User: The target is pyrimidine/purine nucleoside phosphorylase from unclassified Gallionellaceae.

Target sequence: MSDKFDNVSVGKKANVFFDGKCVSHSVYFPDGSRKTCGVILPGSQLTFNVGAPELMEITAGTCSVKIAGESAFRTYAAGDSFKVAENGSFEIRTAADTVDYVCSFG

Starting binder: GKMTKKELKKLLLKELKEDEEEYGEDADKLRELIETGKLMKKGAEIDKAYEESDSYEEAFQEYKDDEDAQLAYDFLIKKLGAKAFKLIKEALQ

Predicted complex (target, then binder):
């Protein structure tokens, strides 16, 4: 996996939520699709509710994630990913590390 | 099929009744918001903001100082999850 996106536009305004524990920027591709690149600060326990399906790719750090409908938290590290169904949710927990991610939609 | 406004109000009132003790003094306010249609109106506003958001939590940030929106959001997510917003959008069309 490349550590950079080529030929994209980046939204200048940051997306800031969970009282600053999660921050991302939108990235727009030539085909019209959008992704977000973000960070979740250490010591966070966040629940995301989504409308459209999402692919969450972890690019740095280690976290624990419980996807709604599954029985347990699982560990994800750089290079790992998980999918979230339409109208689904997940809880993500970070410990000592900041976690970087890329979120894709659809 | 769409759920009508009347059907959705009935569903929301049923969901509130099932956990009424948990909401305490907020239960009367939630019932008022459901019966007047204000809860669905706040949900629709949040759903519109979701169009440019990664999650409903991000969309809700614009409404963090609106107490009625906060009650509506917390209730809708707890009882129906994100599909609540789809049901509201269809019912208000």
């Amino acid at each position: 996996m490349s550590d950079k996106f080529d030929n994209v536009s980046v939204g200048k305004k940051a997306n800031v939520f969970f009282d600053g524990k999660c921050v991302s920027h939108s990235v727009y591709f030539p085909d019209g699709s959008r992704k977000t690149c973000g960070v979740i600060l250490p010591g966070s326990q966040l629940t995301f509710n989504v409308g459209a399906p999402e692919l969450m790719e972890i690019t740095a750090g280690t976290c624990s994630v419980k996807i709604a409908g599954e029985s347990a938290f699982r560990t994800y590290a750089a290079g790992d990913s998980f999918k979230v169904a339409e109208n689904g949710s997940f809880e993500i927990r970070t410990a000592a590390d900041t976690v970087d991610y890329v979120c894709s939609f659809g | 099929g769409k759920m009508t406004k009347k059907e959705l109000k009935k569903l929301l009132l049923k969901e509130l009744k099932e956990d009424e003790e948990e909401y305490g003094e907020d239960a009367d306010k939630l019932r008022e918001l459901i019966e007047t249609g204000k809860l669905m109106k706040k949900g629709a506003e949040i759903d519109k903001a979701y169009e440019e958001s990664d999650s409903y939590e991000e969309a809700f940030q614009e409404y963090k100082d609106d107490e009625d929106a906060q009650l509506a959001y917390d209730f809708l997510i707890k009882k129906l999850g994100a599909k609540a917003f789809k049901l509201i959008k269809e019912a208000l069309q």

Every structure and binding outcome here is computed rather than measured.

Is K83I harmful or helpful? The binder's K83, in helix 6, rests against target N87.

Advisor: Very harmful, the predictions suggest. The mutant has no reliable placement on the target, and that modest contact does not explain so large a loss.

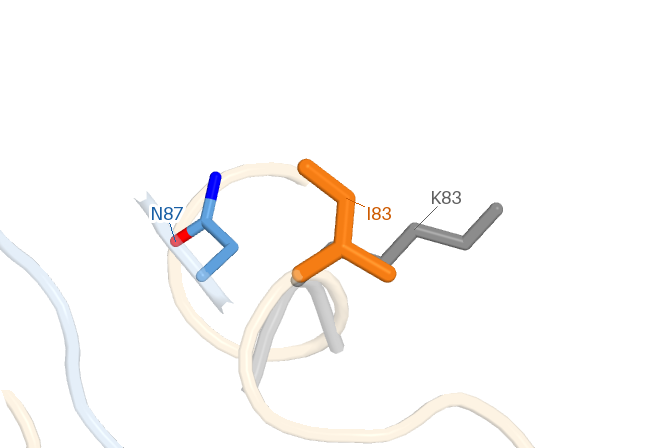
K83I beside target N87, with the old side chain gray, the new one orange and target residues blue. The close-ups each come from a single predicted structure, whose polar contacts are dashed; some don't hold up in repeat predictions, and the text doesn't count them.

User: Binder E58, in helix 4, touches target N15 and F17. What is the impact of E58V?

Advisor: Predicted binding strength decreases sharply, leaving no dependable complex. Valine branches close to the backbone, which may suit this helix poorly, and offers target N15 no polar partner.

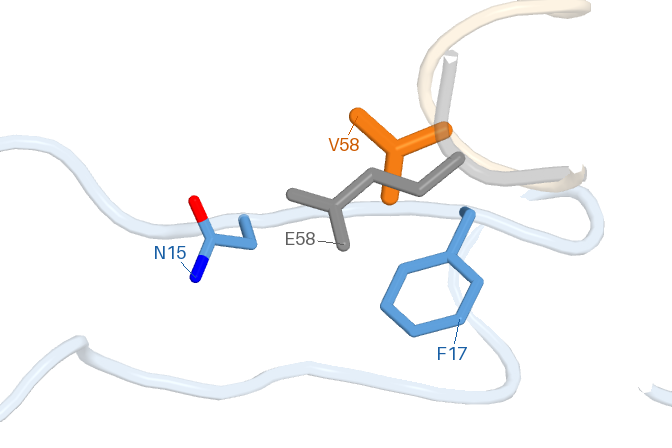
E58V overlaid on the earlier pose, near target N15 and F17.

User: Quick check on S53M with E58T: gain, loss or wash? Besides E58's contacts, this involves binder S53, a loop residue whose backbone hydrogen-bonds to target R34.

Advisor: A large predicted loss, with the binding mode uncertain. Threonine branches like valine and may share its problem, but either substitution could be responsible.

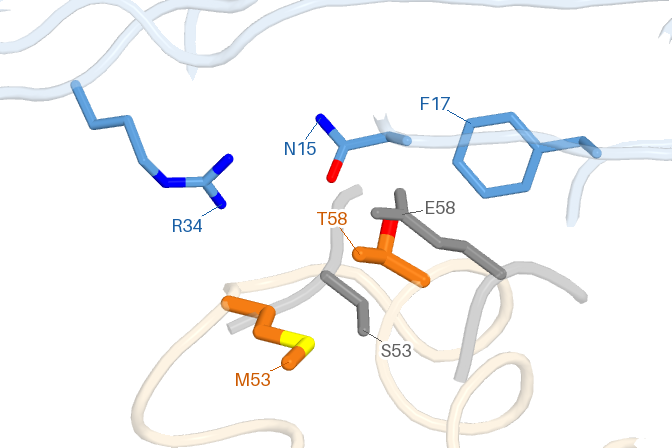
S53M and E58T with target N15, F17 and R34.

User: With E58N at that same spot by target N15 and F17, does the binder hold on as well as before?

Advisor: Yes, and even better in the model, so this becomes the baseline. N58 keeps both contacts and adds a hydrogen bond to target N15, suggesting that a short, neutral amide fits here. Elsewhere, binder E51's backbone bonds to target R34 and binder E52 to target Y28, while binder D54 meets target F17 and loses its salt bridge to R34. These shifts may also contribute.

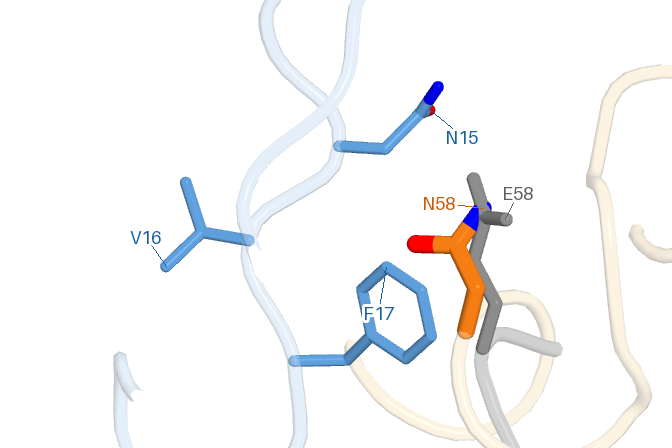
E58N with target N15, V16 and F17.

User: Would ordering Y50A give me a better binder? Y50, in helix 3, lies against target G51 and hydrogen-bonds to the backbone of G51 and A52.

Advisor: No, a much worse one is expected, and no convincing complex emerges. Alanine has neither the ring nor the hydroxyl that probably secure this target loop.

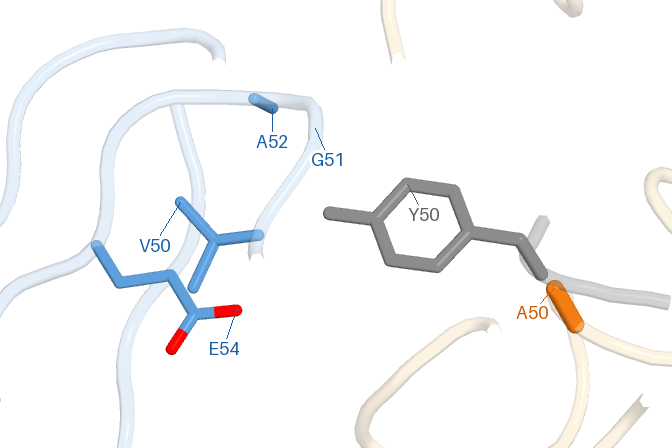
Y50A with target V50, G51, A52 and E54.

User: Is S55T with E57Q harmful or helpful? Binder S55 touches target F48. Binder E57 touches target F18, F48 and N49, hydrogen-bonding to N49's backbone and side chain.

Advisor: Very harmful, by prediction, with no trustworthy placement. Glutamine turns an accepting oxygen into a donor group, which could upset the bonds to target N49, though threonine's effect cannot be separated.

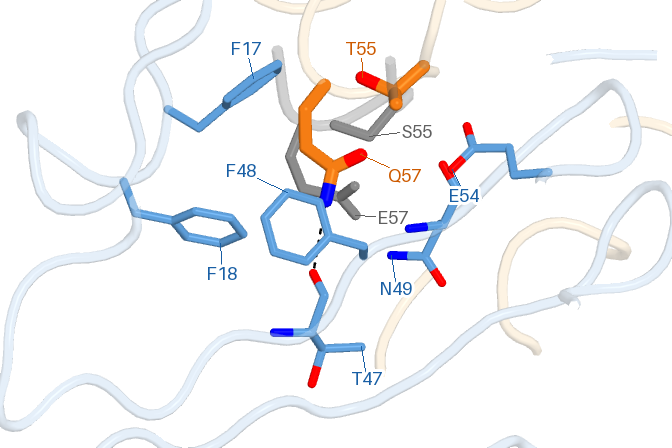
S55T and E57Q with target F17, F18, F48 and N49.

User: Identify the impact of E52Y with I77E. Binder E52 hydrogen-bonds to target Y28, and binder I77, in helix 5, leans on target N49.

Advisor: Computed binding strength falls steeply, and the complex is unresolved. Tyrosine may be too bulky, or glutamate may put a charge where nonpolar packing is needed.

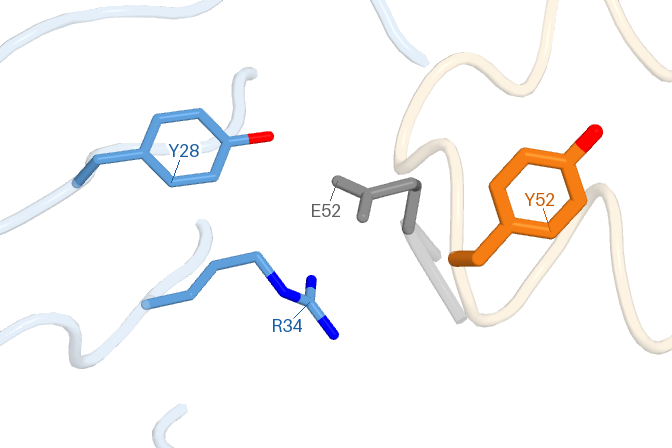
E52Y superimposed on the earlier pose, near target Y28 and R34.

User: Is D54S a gain, loss or wash? In the baseline's loop, D54 touches target F17 and T36 and hydrogen-bonds to target S24, T36 and Y101.

Advisor: A heavy predicted loss, with no clear docking position. Serine is probably too short to span those hydroxyls on the target's strands, and it lacks aspartate's charge.

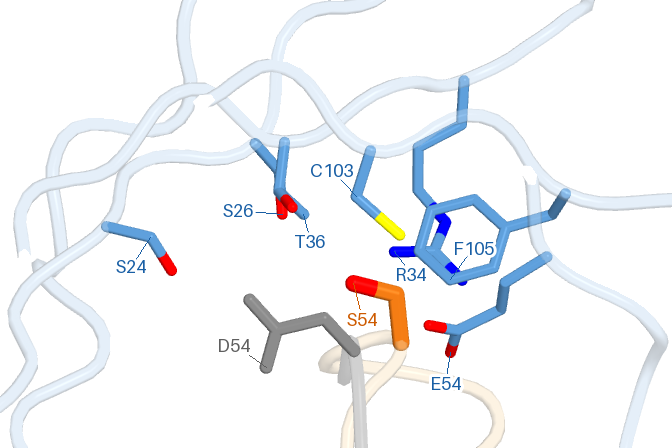
D54S overlaid on the earlier pose, with target S24, R34, T36 and F105.

User: Does Y50H, replacing the tyrosine at target G51 and A52, hold on as well?

Advisor: No, it is predicted to hold on far less well, and its placement is doubtful. Histidine is aromatic and polar but shorter. Together with the alanine result, this suggests that tyrosine's reach to the target backbone matters.

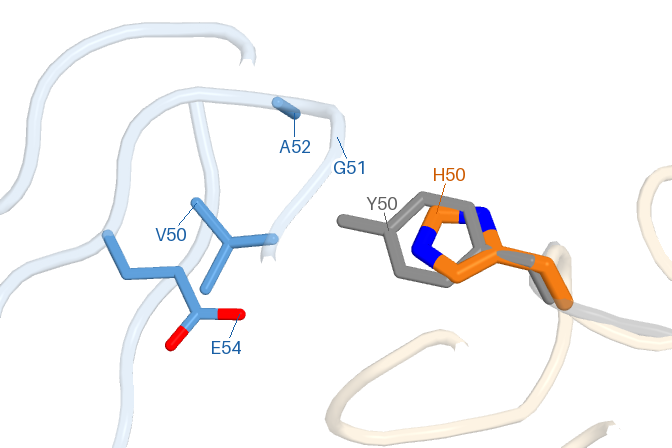
Y50H with target V50, G51, A52 and E54.

User: Would D54N give me a better binder? It changes the aspartate bonded to target S24, T36 and Y101.

Advisor: No, a far worse one in the predictions, without a credible bound structure. Asparagine is nearly the same size, so the carboxylate, which serine also lacks, seems to be what counts.

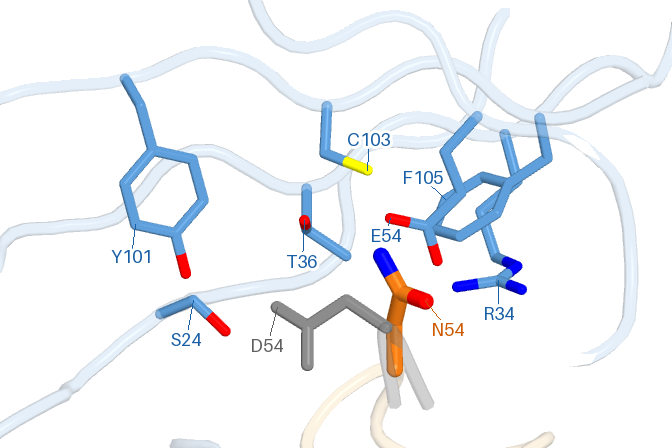
D54N laid over the earlier pose, with target S24, R34, T36 and Y101.

User: Is K83R, at the contact with target N87, harmful or helpful?

Advisor: Neither, apparently: predicted binding is about the same, and the baseline keeps lysine. Arginine still rests against target N87, plausibly because it is similarly long and flexible.

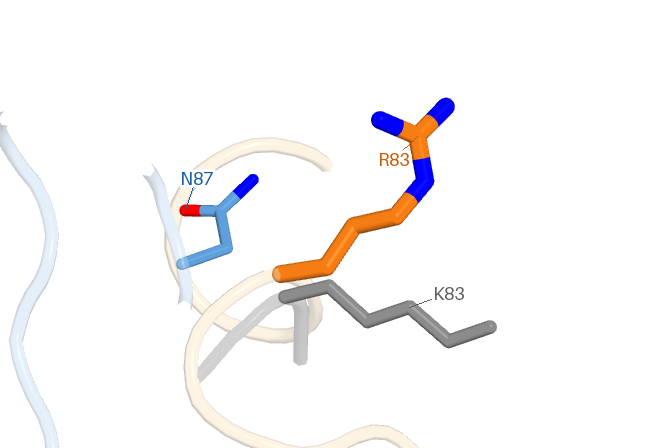
K83R beside target N87.

User: What is the impact of E57M with E62Q? Binder E57 bonds to target N49, while binder E62 only grazes target K13.

Advisor: Modelled binding strength drops greatly, and no reliable arrangement appears. Methionine cannot reproduce glutamate's hydrogen bonds, a plausible cause, although the pair leaves the blame unassigned.

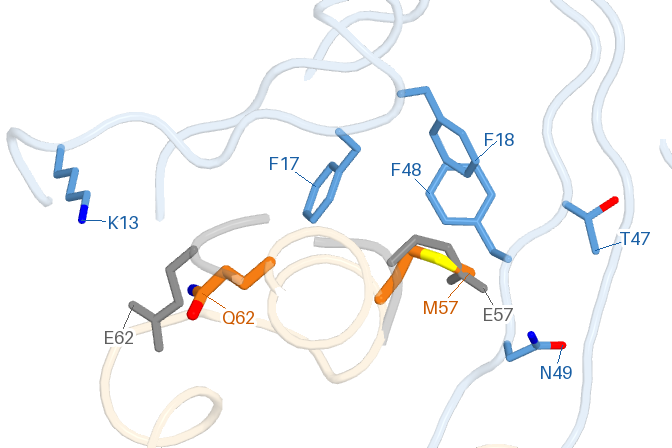
E57M and E62Q with target K13, F18, F48 and N49.

User: Gain, loss or wash for S55F with A82P? The binder's loop residue S55 touches target F48, and its helix 6 residue A82 touches target N87.

Advisor: A large predicted gain, and both join E58N in the baseline. F55 reaches a hydrophobic patch formed by target F17, F48, V50, M56, F90, Y101 and C103, while P82 meets target N49, N87 and G88.

Binder Y50 adds contact with target V50 and a hydrogen bond to target E54, and binder Y56 settles against target N49. Binder E52 loses its bond to target Y28, and binder D54 loses target F17 and Y101. Burying an aromatic ring likely outweighs those losses, but proline may share the credit.

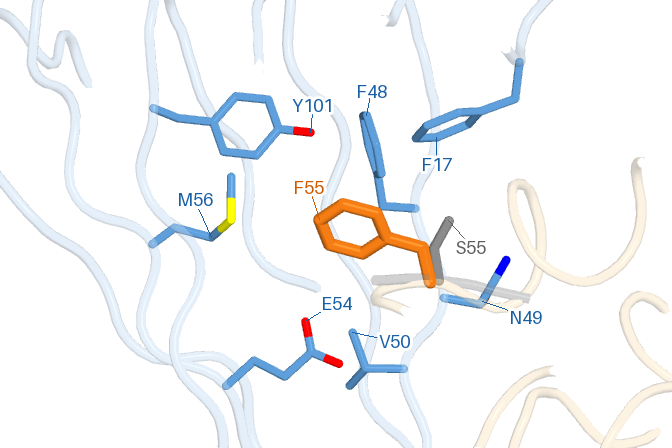
S55F among target F17, F48, V50, M56 and Y101.

User: Does the Y56Q mutant hold on as well? Binder Y56, in helix 4, lies along target N49, V50 and G51, with a backbone-to-backbone hydrogen bond to N49.

Advisor: No, it is expected to hold on less well. Q56 keeps that bond and the contacts with target N49 and V50, but loses G51. Binder F55 also slips from target V50 and C103, despite new contacts for binder E52 and D54. The tyrosine ring may both cover the target loop and help seat its neighbor.

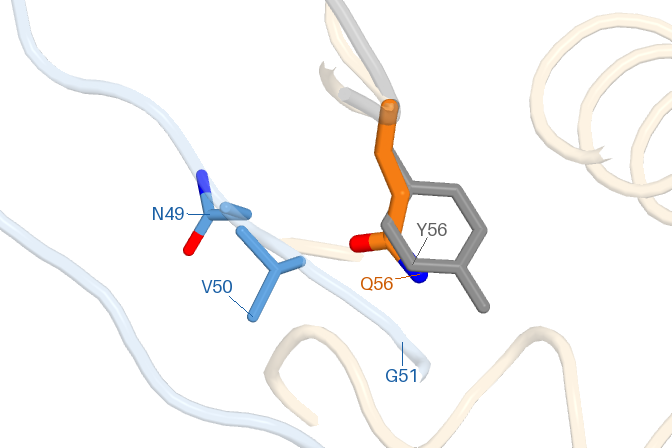
Y56Q with target N49, V50 and G51.

User: Would ordering Y56T with E57M improve the binder? Both original residues hydrogen-bond to target N49.

Advisor: No, predicted binding is much worse, with no well-defined complex. Losing the ring and the carboxylate together probably loosens the grip around target N49, though their shares are unknown.

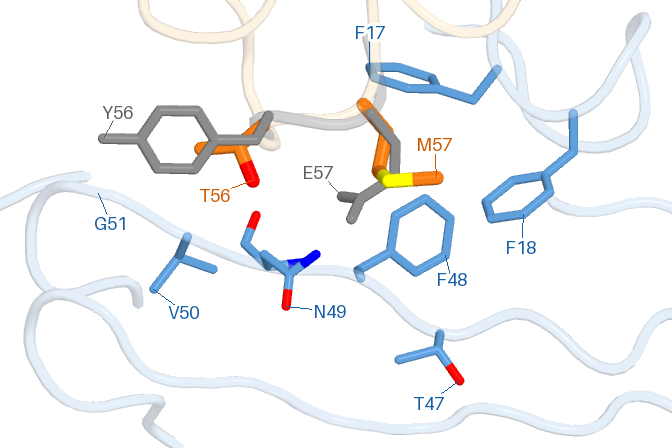
Y56T and E57M with target F18, F48, N49, V50 and G51.

User: On the current baseline, where binder K83 still touches target N87, is K83I harmful or helpful?

Advisor: Helpful, according to the model, and it enters the baseline. I83 touches the same N87, so the contacts do not explain the gain. This substitution fares badly in the starting design; perhaps the stronger predicted interface, or the adjacent proline, now lets it fit.

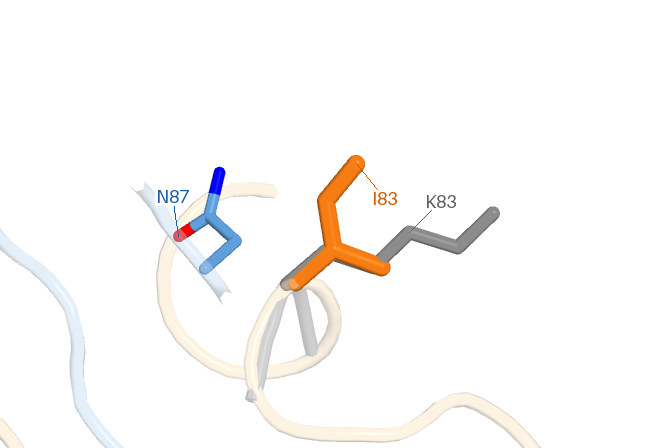
K83I beside target N87.

User: Identify the impact of S53N with F55L. Binder S53 bonds through its backbone to target R34, and binder F55 occupies the hydrophobic patch.

Advisor: Predicted binding strength decreases greatly, and the binder's position becomes uncertain. Leucine may fill the patch less fully than a flat ring, or asparagine may reshape the loop.

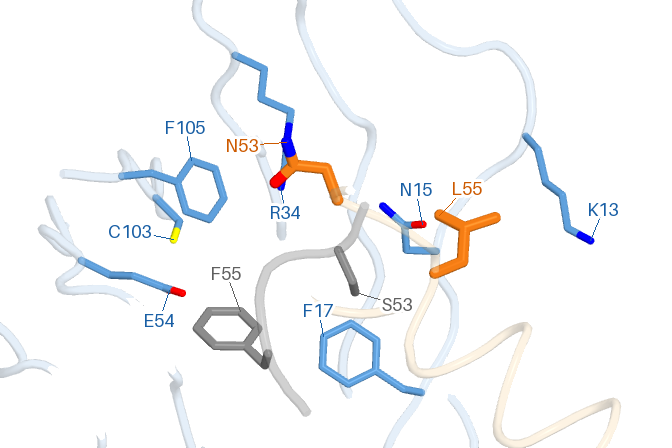
S53N and F55L overlaid on the earlier pose, with target F17, R34, C103 and F105.

User: Is E52D with S53P a gain, loss or wash? Binder E52 now just brushes target R34, the partner of S53's backbone.

Advisor: A large computed loss, with no settled binding mode. Proline restricts the backbone and could distort the loop carrying binder D54 and F55, but a contribution from E52D cannot be excluded.

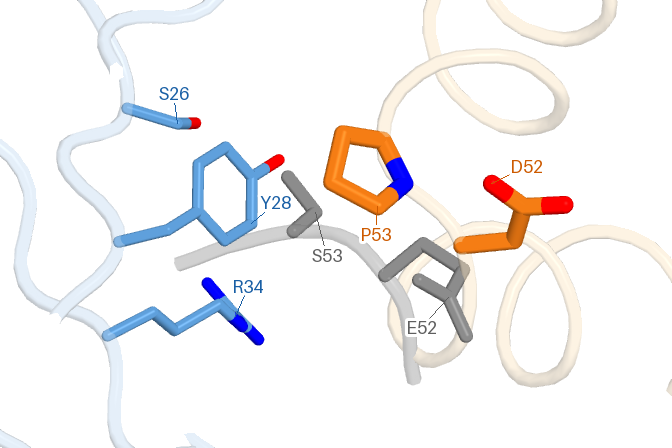
E52D and S53P laid over the earlier pose, with target S26, Y28 and R34.

User: Which design comes out best, and what does this target want from a binder?

Advisor: The best carries S55F, E58N, A82P and K83I. It is predicted to bind far better than the start, with a confidently modelled interface.

Final sequence: GKMTKKELKKLLLKELKEDEEEYGEDADKLRELIETGKLMKKGAEIDKAYEESDFYENAFQEYKDDEDAQLAYDFLIKKLGPIAFKLIKEALQ

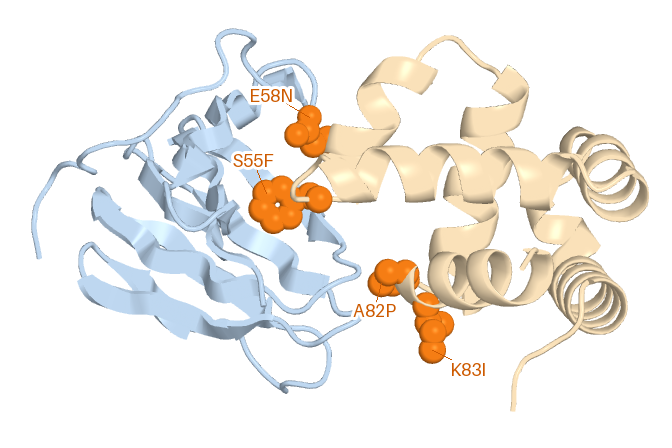
The final complex, with the target pale blue, the binder pale orange and side chains that differ from the start as orange spheres.

The predictions favor an interface carried by binder positions 50 to 58, with a hydrophobic center ringed by hydrogen bonds. Phenylalanine at 55 fills the patch around target F17, F48 and Y101. Tyrosines at 50 and 56 cover the target loop at V50 and G51. Aspartate at 54 and glutamate at 57 supply carboxylates to target T36 and N49, respectively, and a short amide at 58 suits target N15 and F17. In helix 6, proline at 82 and isoleucine at 83 sit against target N87, though P82 is assessed only alongside F55, and I83 helps only with the other substitutions present.

The predictions disfavor shrinking either tyrosine, neutralizing 54, or placing a beta-branched residue at 58. With less certainty, since the evidence comes from paired substitutions, they also argue against replacing binder S53 or E57, using a smaller side chain at 55, or putting a charge at 77.